# Reshaping a minibinder against integration host factor subunit beta

The binder covered a largely helical surface of integration host factor subunit beta, along with adjoining strands, where hydrophobic side chains lay among charged ones.

Target sequence: MIRSELIQKIADENPHLTQRHVERIVNTVFEEIIEALARGDRVELRGFGAFSVKARDARVGRNPRTGEAVEVEDKKVPFFKTGKLLRDRLNAK

Starting binder, with three helices: MSEEYEEYMELVVRVGKGMSPEDREFFLMIAGVFAGQILKEEKSKKGRPESVLRAIREARRAFMELLRELARRQ

A model of the two together, with the target as the first chain:
Amino acid sequence: MIRSELIQKIADENPHLTQRHVERIVNTVFEEIIEALARGDRVELRGFGAFSVKARDARVGRNPRTGEAVEVEDKKVPFFKTGKLLRDRLNAK
Amino acid sequence: MSEEYEEYMELVVRVGKGMSPEDREFFLMIAGVFAGQILKEEKSKKGRPESVLRAIREARRAFMELLRELARRQ
């Protein structure tokens, strides 16, 4: 929902771009970050913070005897931690 | 470090100061995605078409305009 609001706003500010075109651009940026996180890499943004991945506990899941279906949501959730420099700038008077 | 990144960071800080803690957390996550795109553009210039790079830059600029509107609504 909020992603769609962002897409709409970008399209409004760039009338030469269709909403579908804007969506592709936003998705491309998100996919690059997610791909780095999926490799288990931490993505550090100098002066900003870092994205990392938190794995869901999969041991609730499927009996591995079949190996076919993993019932457990084997999803990785991105986690963002605000860097000290950025936090200091946000709190500065 | 690029001038674009510094301009982006300054805008993010300016807008973020005006937000409630709840909105700020979500805002920083979104802003971080575009920050990562800017930094990755500097490091991974491998074979991306100029038209794509230009469109990504326009998306970032439009996001900055959105940030200014959010600041005004504060």
């Amino acid at each position: 929902m909020i992603r769609s609001e962002l897409i709409q706003k970008i399209a409004d500010e760039n009338p030469h771009l269709t909403q579908r075109h804007v969506e592709r651009i936003v998705n491309t940026v998100f996919e690059e970050i997610i791909e780095a996180l999926a490799r288990g890499d931490r993505v550090e943004l100098r002066g900003f913070g870092a994205f990392s991945v938190k794995a869901r506990d999969a041991r609730v899941g499927r009996n591995p005897r079949t190996g076919e279906a993993v019932e457990v949501e084997d999803k990785k959730v991105p986690f963002f931690k605000t860097g000290k420099l950025l936090r200091d700038r946000l709190n500065a008077k | 470090m690029s001038e674009e990144y510094e301009e982006y960071m300054e805008l993010v800080v300016r807008v973020g100061k005006g937000m409630s803690p709840e909105d700020r957390e979500f805002f920083l996550m979104i802003a971080g995605v575009f920050a990562g795109q800017i930094l990755k553009e500097e490091k991974s210039k491998k074979g991306r078409p100029e038209s794509v790079l230009r469109a990504i830059r326009e998306a970032r600029r439009a996001f900055m305009e959105l940030l200014r509107e959010l600041a005004r609504r504060q």

All structures and all changes in binding were computed, and none was checked by measurement. Each mutant was made from the best design so far, the incumbent, and compared with it. Replaced residues always belong to the binder, and the partners they touch to the target.

## Mutant 1

The replacements were lysine 17 to tryptophan, glycine 32 to tyrosine and glutamate 69 to tyrosine, one per helix. Lys17 had touched target Leu90 and hydrogen-bonded to the Ala92 backbone, Gly32 had grazed Leu45, Phe48 and Phe51, and Glu69 had sat near the like-charged Glu13.

The mutant was inferior by the score. No reliable complex emerged, so crowding by Tyr32 was only a possible cause.

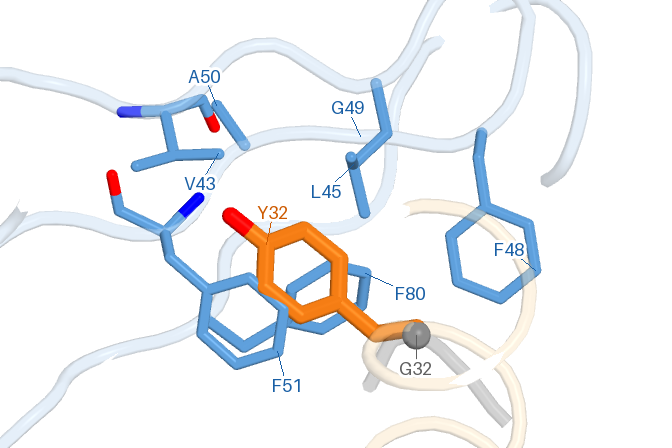
Glycine 32 to tyrosine, overlaid on the incumbent's pose near target Leu45, Phe48 and Phe51, with the old residue gray, the new orange and the target blue. Here and below, any dashes link polar atoms that lie close in one sampled model; only those that persist from model to model count as bonds in the text.

## Mutant 2

Aspartate 23 to glutamate and valine 33 to alanine in helix 2 accompanied leucine 70 to lysine in helix 3. Only Val33 had made steady contacts, with target Val29 and Phe30.

Predicted to strengthen binding, this set became the incumbent. Ala33 kept Phe30, Glu23 stayed free, and Lys70 reached Ile2 and formed a salt bridge with Glu5. That charge pair may have helped, as may new packing by binder Ile30 and Phe34.

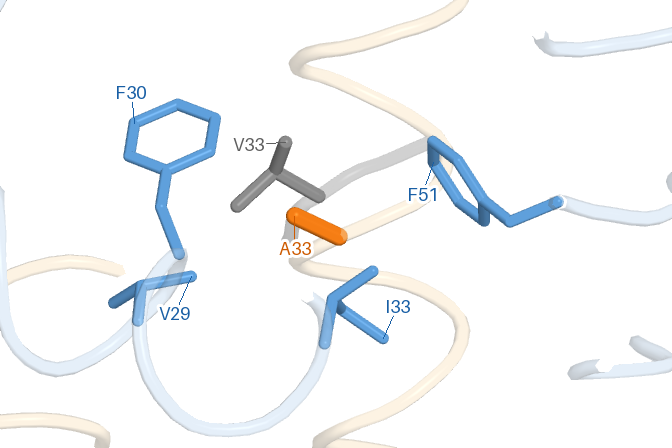
Valine 33 to alanine beside target Val29 and Phe30.

## Mutant 3

Methionine 9 to phenylalanine in helix 1 came with phenylalanine 26 to glutamate in helix 2. Met9 had rested against target Phe48 and Leu86, and Phe26 against Ile2.

The pair was computed to be favorable and was kept. Phe9 added Leu85 and Arg89, while Glu26 touched target Met1 and Ile2 and hydrogen-bonded to the Ile2 backbone. A carboxylate plausibly suited the exposed amides where a helix begins.

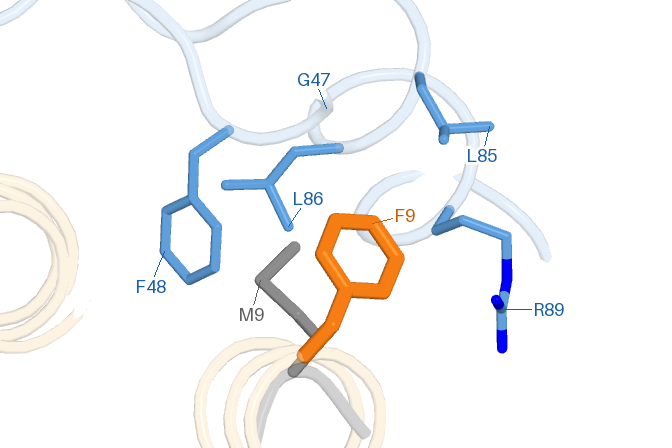
Methionine 9 to phenylalanine among target Phe48, Leu85, Leu86 and Arg89.

## Mutant 4

Tyrosine 8 to leucine, in helix 1 against target Phe48, was paired with glycine 32 to alanine, where contact had been faint.

The prediction was neutral, and the incumbent stayed. Leu8 retained Phe48 and Ala32 met Phe51 and Phe80, so added packing may have offset the lost ring.

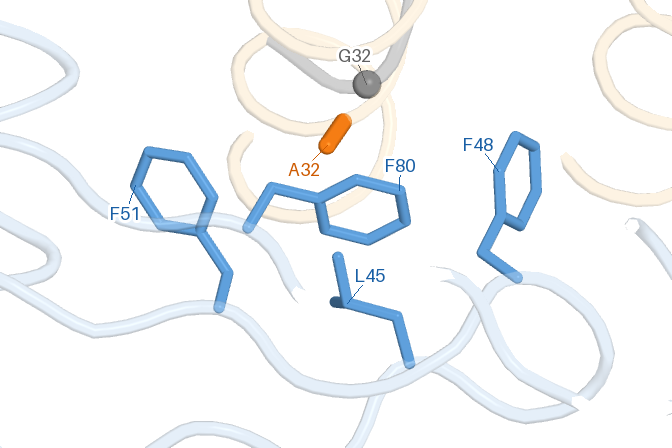
Glycine 32 to alanine facing target Phe48, Phe51 and Phe80.

## Mutant 5

Glycine 32 to alanine returned with methionine 29 to phenylalanine in helix 2 and alanine 59 to leucine in helix 3. Met29 had touched target Phe51 and Phe80, while Ala59 had skimmed Leu6, Ile10, Ile25 and Val29.

The mutant was about level by the score and was not adopted. All three new residues gained hydrophobic partners, but binder Leu28, Ile30 and Phe34 lost some, suggesting that packing had merely shifted.

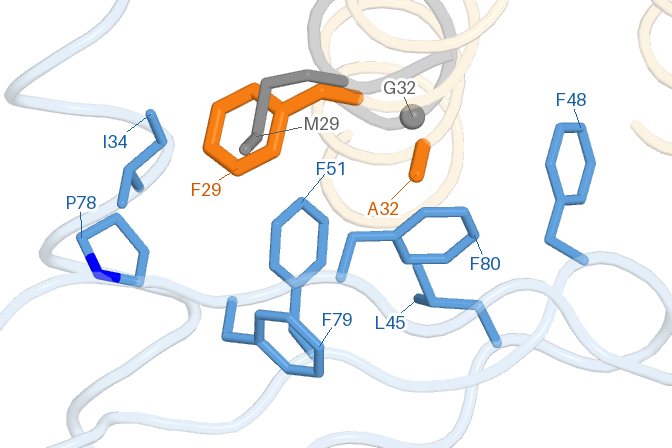
Methionine 29 to phenylalanine and glycine 32 to alanine near target Phe51, Pro78 and Phe80.

## Mutant 6

This mutant combined valine 13 to glutamate, glutamate 26 to methionine and glutamine 37 to asparagine. Val13 in helix 1 had leaned on target Arg89, while Glu26 and Gln37 in helix 2 had hydrogen-bonded to the Ile2 and Val29 backbones.

It was predicted to be strongly deleterious. With no trustworthy pose, the loss of those hydrogen bonds remained a conjecture.

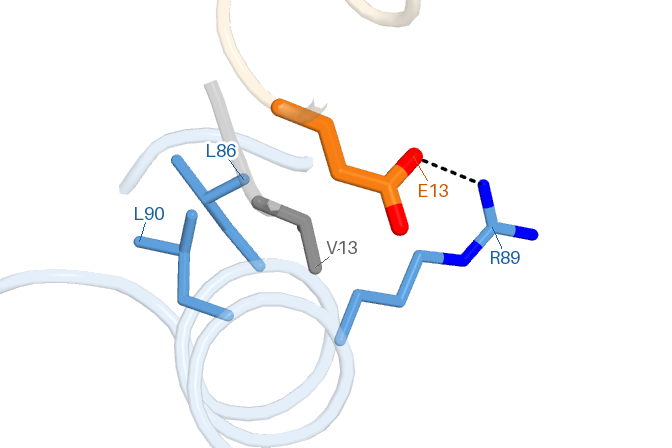
Valine 13 to glutamate near target Leu86, Arg89 and Leu90.

## Mutant 7

Helix 3 received leucine 66 to valine and lysine 70 to serine. Leu66 had covered target Ile2, Glu5 and Leu6, and Lys70 had paired with Glu5.

Binding was predicted to weaken. Val66 shifted to Lys9 and Glu13, and Ser70 only brushed Lys9. The shorter side chains probably could not sustain the earlier packing and salt bridge.

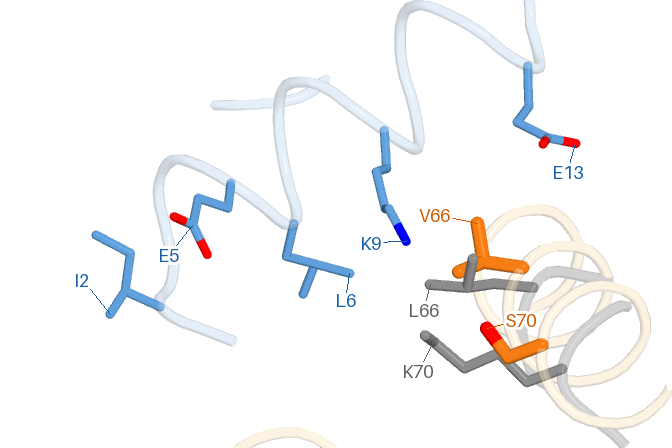
Leucine 66 to valine and lysine 70 to serine beside target Ile2, Glu5 and Lys9.

## Mutant 8

Helix 2 received glutamate 26 to lysine, methionine 29 to glutamate and glutamine 37 to tyrosine. The old residues had held, respectively, the target's Ile2 backbone, its Phe51 and Phe80 rings, and its Val29 backbone.

The combination was computed to be unfavorable. Both backbone hydrogen bonds vanished, although Tyr37 lay against Val29 and Glu32. Glu29 kept only Phe51, an aromatic neighbor likely ill-suited to its charge.

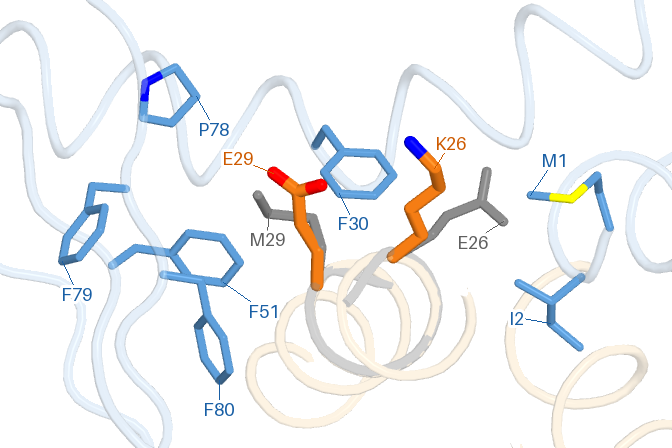
Methionine 29 to glutamate and glutamate 26 to lysine with target Met1, Ile2, Phe51 and Phe80.

## Mutant 9

Glycine 32 to alanine now accompanied leucine 39 to glutamine and serine 44 to glycine. Gly32 had grazed the aromatic patch, Leu39 in helix 2 had touched target Leu45, and Ser44, in a loop, had no steady partner.

These replacements were predicted to boost binding and were carried forward. Ala32 again met Phe51 and Phe80, while Gln39 kept Leu45 and hydrogen-bonded to the Glu44 and Arg46 backbones. Since earlier Ala32 mutants were neutral, the new amide was a plausible contributor, though never tested alone.

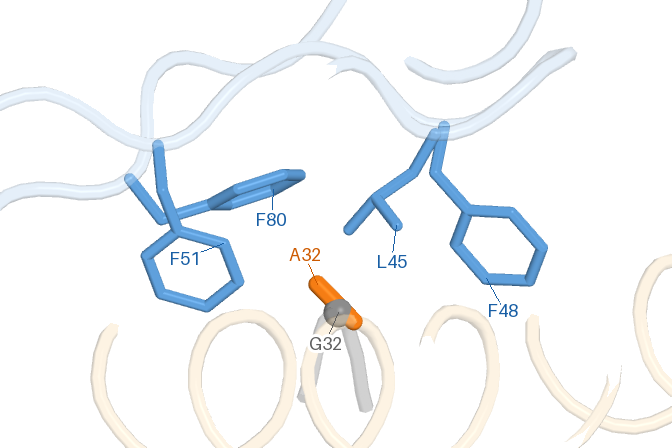
Glycine 32 to alanine amid target Leu45, Phe48, Phe51 and Phe80.

## Mutant 10

Next came glutamate 26 to leucine, arginine 48 to tyrosine and alanine 55 to glycine. Glu26 had hydrogen-bonded to the target's Ile2 and Arg3 backbones, loop residue Arg48 had paired with Glu32, and Ala55 in helix 3 had touched Ile25.

The incumbent remained superior by the score. Leu26 touched Ile2, Tyr48 touched Thr28 and Glu32, and Gly55 scarcely reached Ile25. Packing apparently did not repay the lost polar bonds.

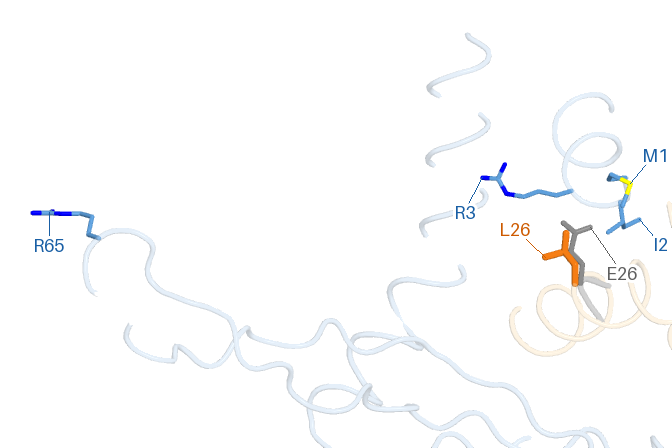
Glutamate 26 to leucine beside target Met1, Ile2 and Arg3.

## Mutant 11

Arginine 24 to methionine, glutamate 26 to aspartate and alanine 31 to methionine all fell in helix 2. Arg24 had touched target Leu90, Glu26 had held the amino-terminal backbone, and Ala31 had grazed Phe48.

Predicted binding diminished sharply, and no dependable pose was found. Aspartate may have been too short or Met31 too bulky, but no contacts could settle it.

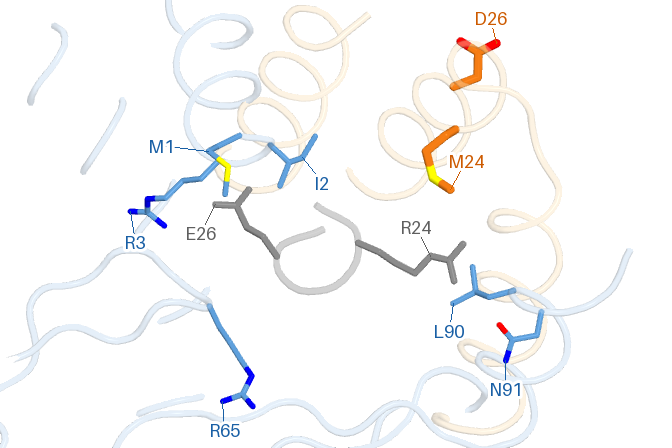
Glutamate 26 to aspartate and arginine 24 to methionine, overlaid on the incumbent's pose near target Ile2, Arg3 and Leu90.

## Mutant 12

The replacements were glutamine 39 to leucine, lysine 40 to valine and alanine 62 to glutamate. Gln39 had bonded to the target's Glu44 and Arg46 backbones, neighboring Lys40 had paired with Glu32, and Ala62 in helix 3 had touched Lys9 and Ile10.

This mutant was far inferior by the score. Leu39 kept only Leu45 and Val40 disengaged, while Glu62 met Ile10 and Glu13. Charge repulsion may have compounded the lost polar bonds.

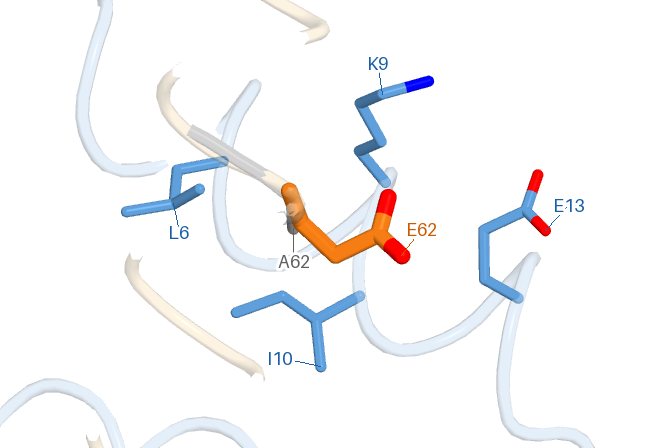
Alanine 62 to glutamate near target Lys9, Ile10 and Glu13.

## Mutant 13

Phenylalanine 9 to valine joined methionine 29 to phenylalanine and arginine 68 to glutamate. Phe9 had spread over target Gly47, Phe48, Leu85, Leu86 and Arg89, Met29 had touched Phe51, and Arg68 in helix 3 had no steady partner.

The set was predicted to be beneficial and became the incumbent. Val9 kept only Phe48 and Glu68 stayed free, but Phe29 nestled among Phe30, Phe51, Pro78 and Phe79. Aromatic packing may have outweighed the losses, although Phe29 had also appeared in neutral mutant 5.

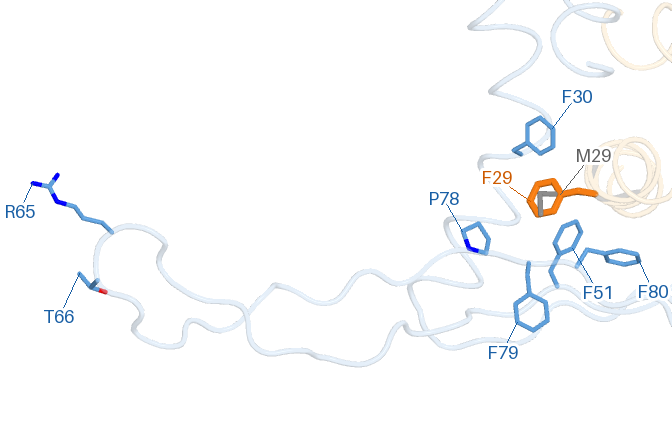
Methionine 29 to phenylalanine among target Phe30, Phe51, Pro78 and Phe79.

## Mutant 14

Glutamate 26 to methionine came with phenylalanine 27 to histidine and leucine 66 to tryptophan. All three sites had engaged the start of the target chain, the first two around Ile2 and the third at Glu5.

The computed effect was highly unfavorable. Met26 moved to Lys9, Trp66 moved to His16 and His27 lost steady contact, suggesting a disrupted fit around the target's first helix.

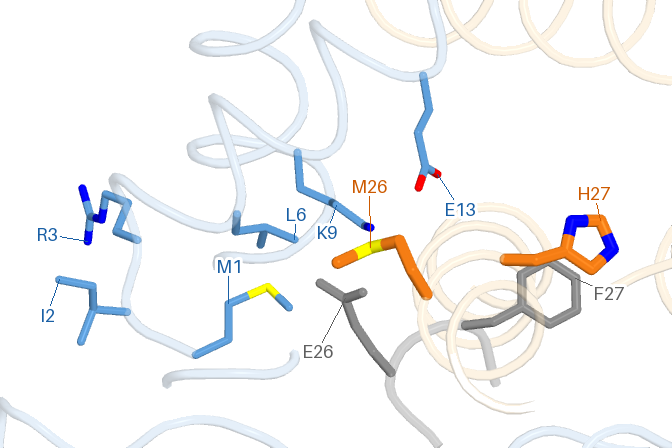
Glutamate 26 to methionine and phenylalanine 27 to histidine with target Ile2, Arg3 and Lys9.

## Mutant 15

Helix 2 took leucine 28 to valine, alanine 32 to threonine and phenylalanine 34 to asparagine. Leu28 had spanned target Phe80 and Leu90, Ala32 had met Phe48, Phe51 and Phe80, and Phe34 had covered Leu6 and Val29.

Binding was predicted to weaken greatly. Thr32 kept its partners, but Val28 lost Leu90, Asn34 disengaged and binder Phe29 lost much of its aromatic packing. Reduced hydrophobic coverage was the likely cost.

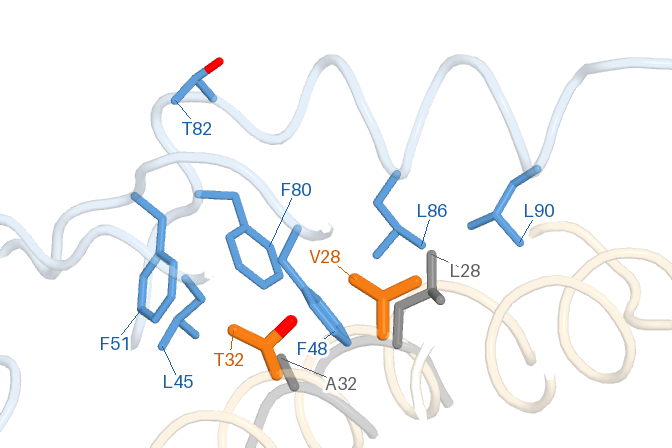
Alanine 32 to threonine and leucine 28 to valine near target Phe48, Phe51, Phe80 and Leu90.

## Mutant 16

Glutamate 6 to arginine in helix 1 was paired with alanine 31 to valine. Glu6 had brushed target Arg89, and Ala31 had rested on Phe48.

The pair was predicted to be deleterious. Arg6 found no steady partner and Val31 kept Phe48, while binder Lys17 and Glu26 lost hydrogen bonds to Ala92 and Arg3. The branched valine may have nudged the binder aside.

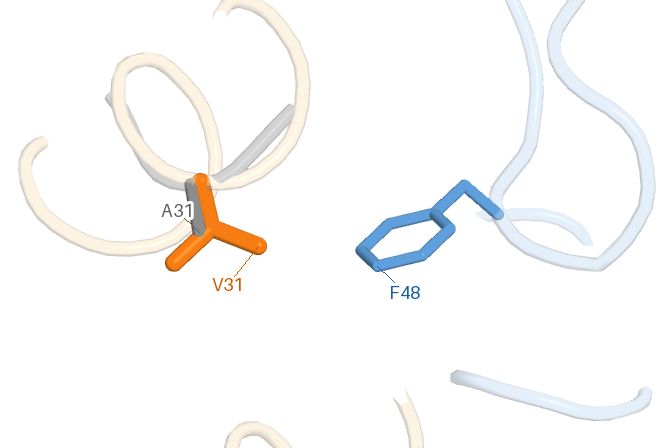
Alanine 31 to valine against target Phe48.

## Mutant 17

Helix 3 took alanine 55 to leucine, arginine 61 to glycine and glutamate 69 to lysine. Ala55 had touched target Ile25 and Thr28, Arg61 had no steady partner, and Glu69 had paired with Lys9.

By the score, the mutant was markedly inferior. Leu55 kept only Ile25, and Lys69 lost the salt bridge. Charge reversal probably hurt, and glycine may have destabilized the helix.

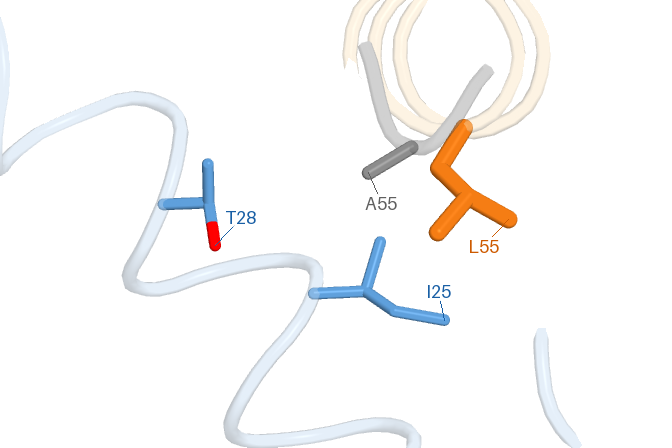
Alanine 55 to leucine beside target Ile25 and Thr28.

## What the predictions favored

Mutant 13 was the best design, far superior to the start by the score. It carried Val9, Glu23, Glu26, Phe29, Ala32, Ala33, Gln39, Gly44, Glu68 and Lys70, accumulated through mutants 2, 3, 9 and 13.

Final binder: MSEEYEEYVELVVRVGKGMSPEEREEFLFIAAAFAGQIQKEEKGKKGRPESVLRAIREARRAFMELLEEKARRQ

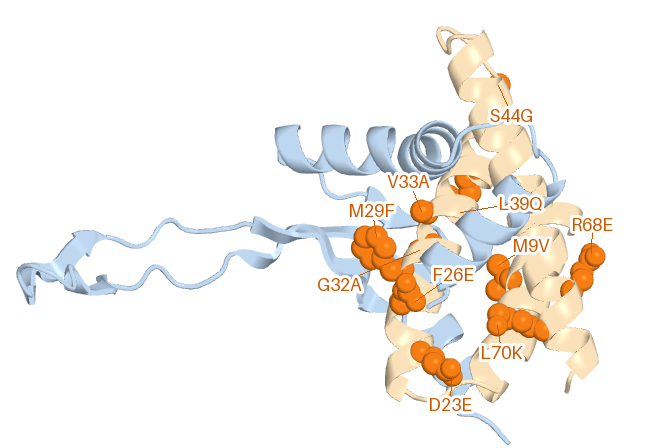
The final complex, with the target pale blue, the binder pale orange and side chains differing from the start as orange spheres.

Because replacements came in groups, preferences at single positions remained inferences. The predictions favored a hydrophobic center on binder helix 2, with large side chains at 28, 29 and 34 and alanines at 31, 32 and 33 against the target's phenylalanines. Binder Tyr8, Val9 and Val12 helped cover target Phe48.

Around that center, they favored binder Glu26, Gln37 and Gln39 for hydrogen bonds to the target backbone. Complementary charges completed the modelled interface: binder Lys40 and Arg48 faced target Glu32, binder Glu69 faced Lys9, and binder Lys70 faced Glu5. The predictions argued against sets that replaced Glu26, enlarged position 31, went beyond alanine at 32, put polar residues at 29 or 34, or broke those charge pairs.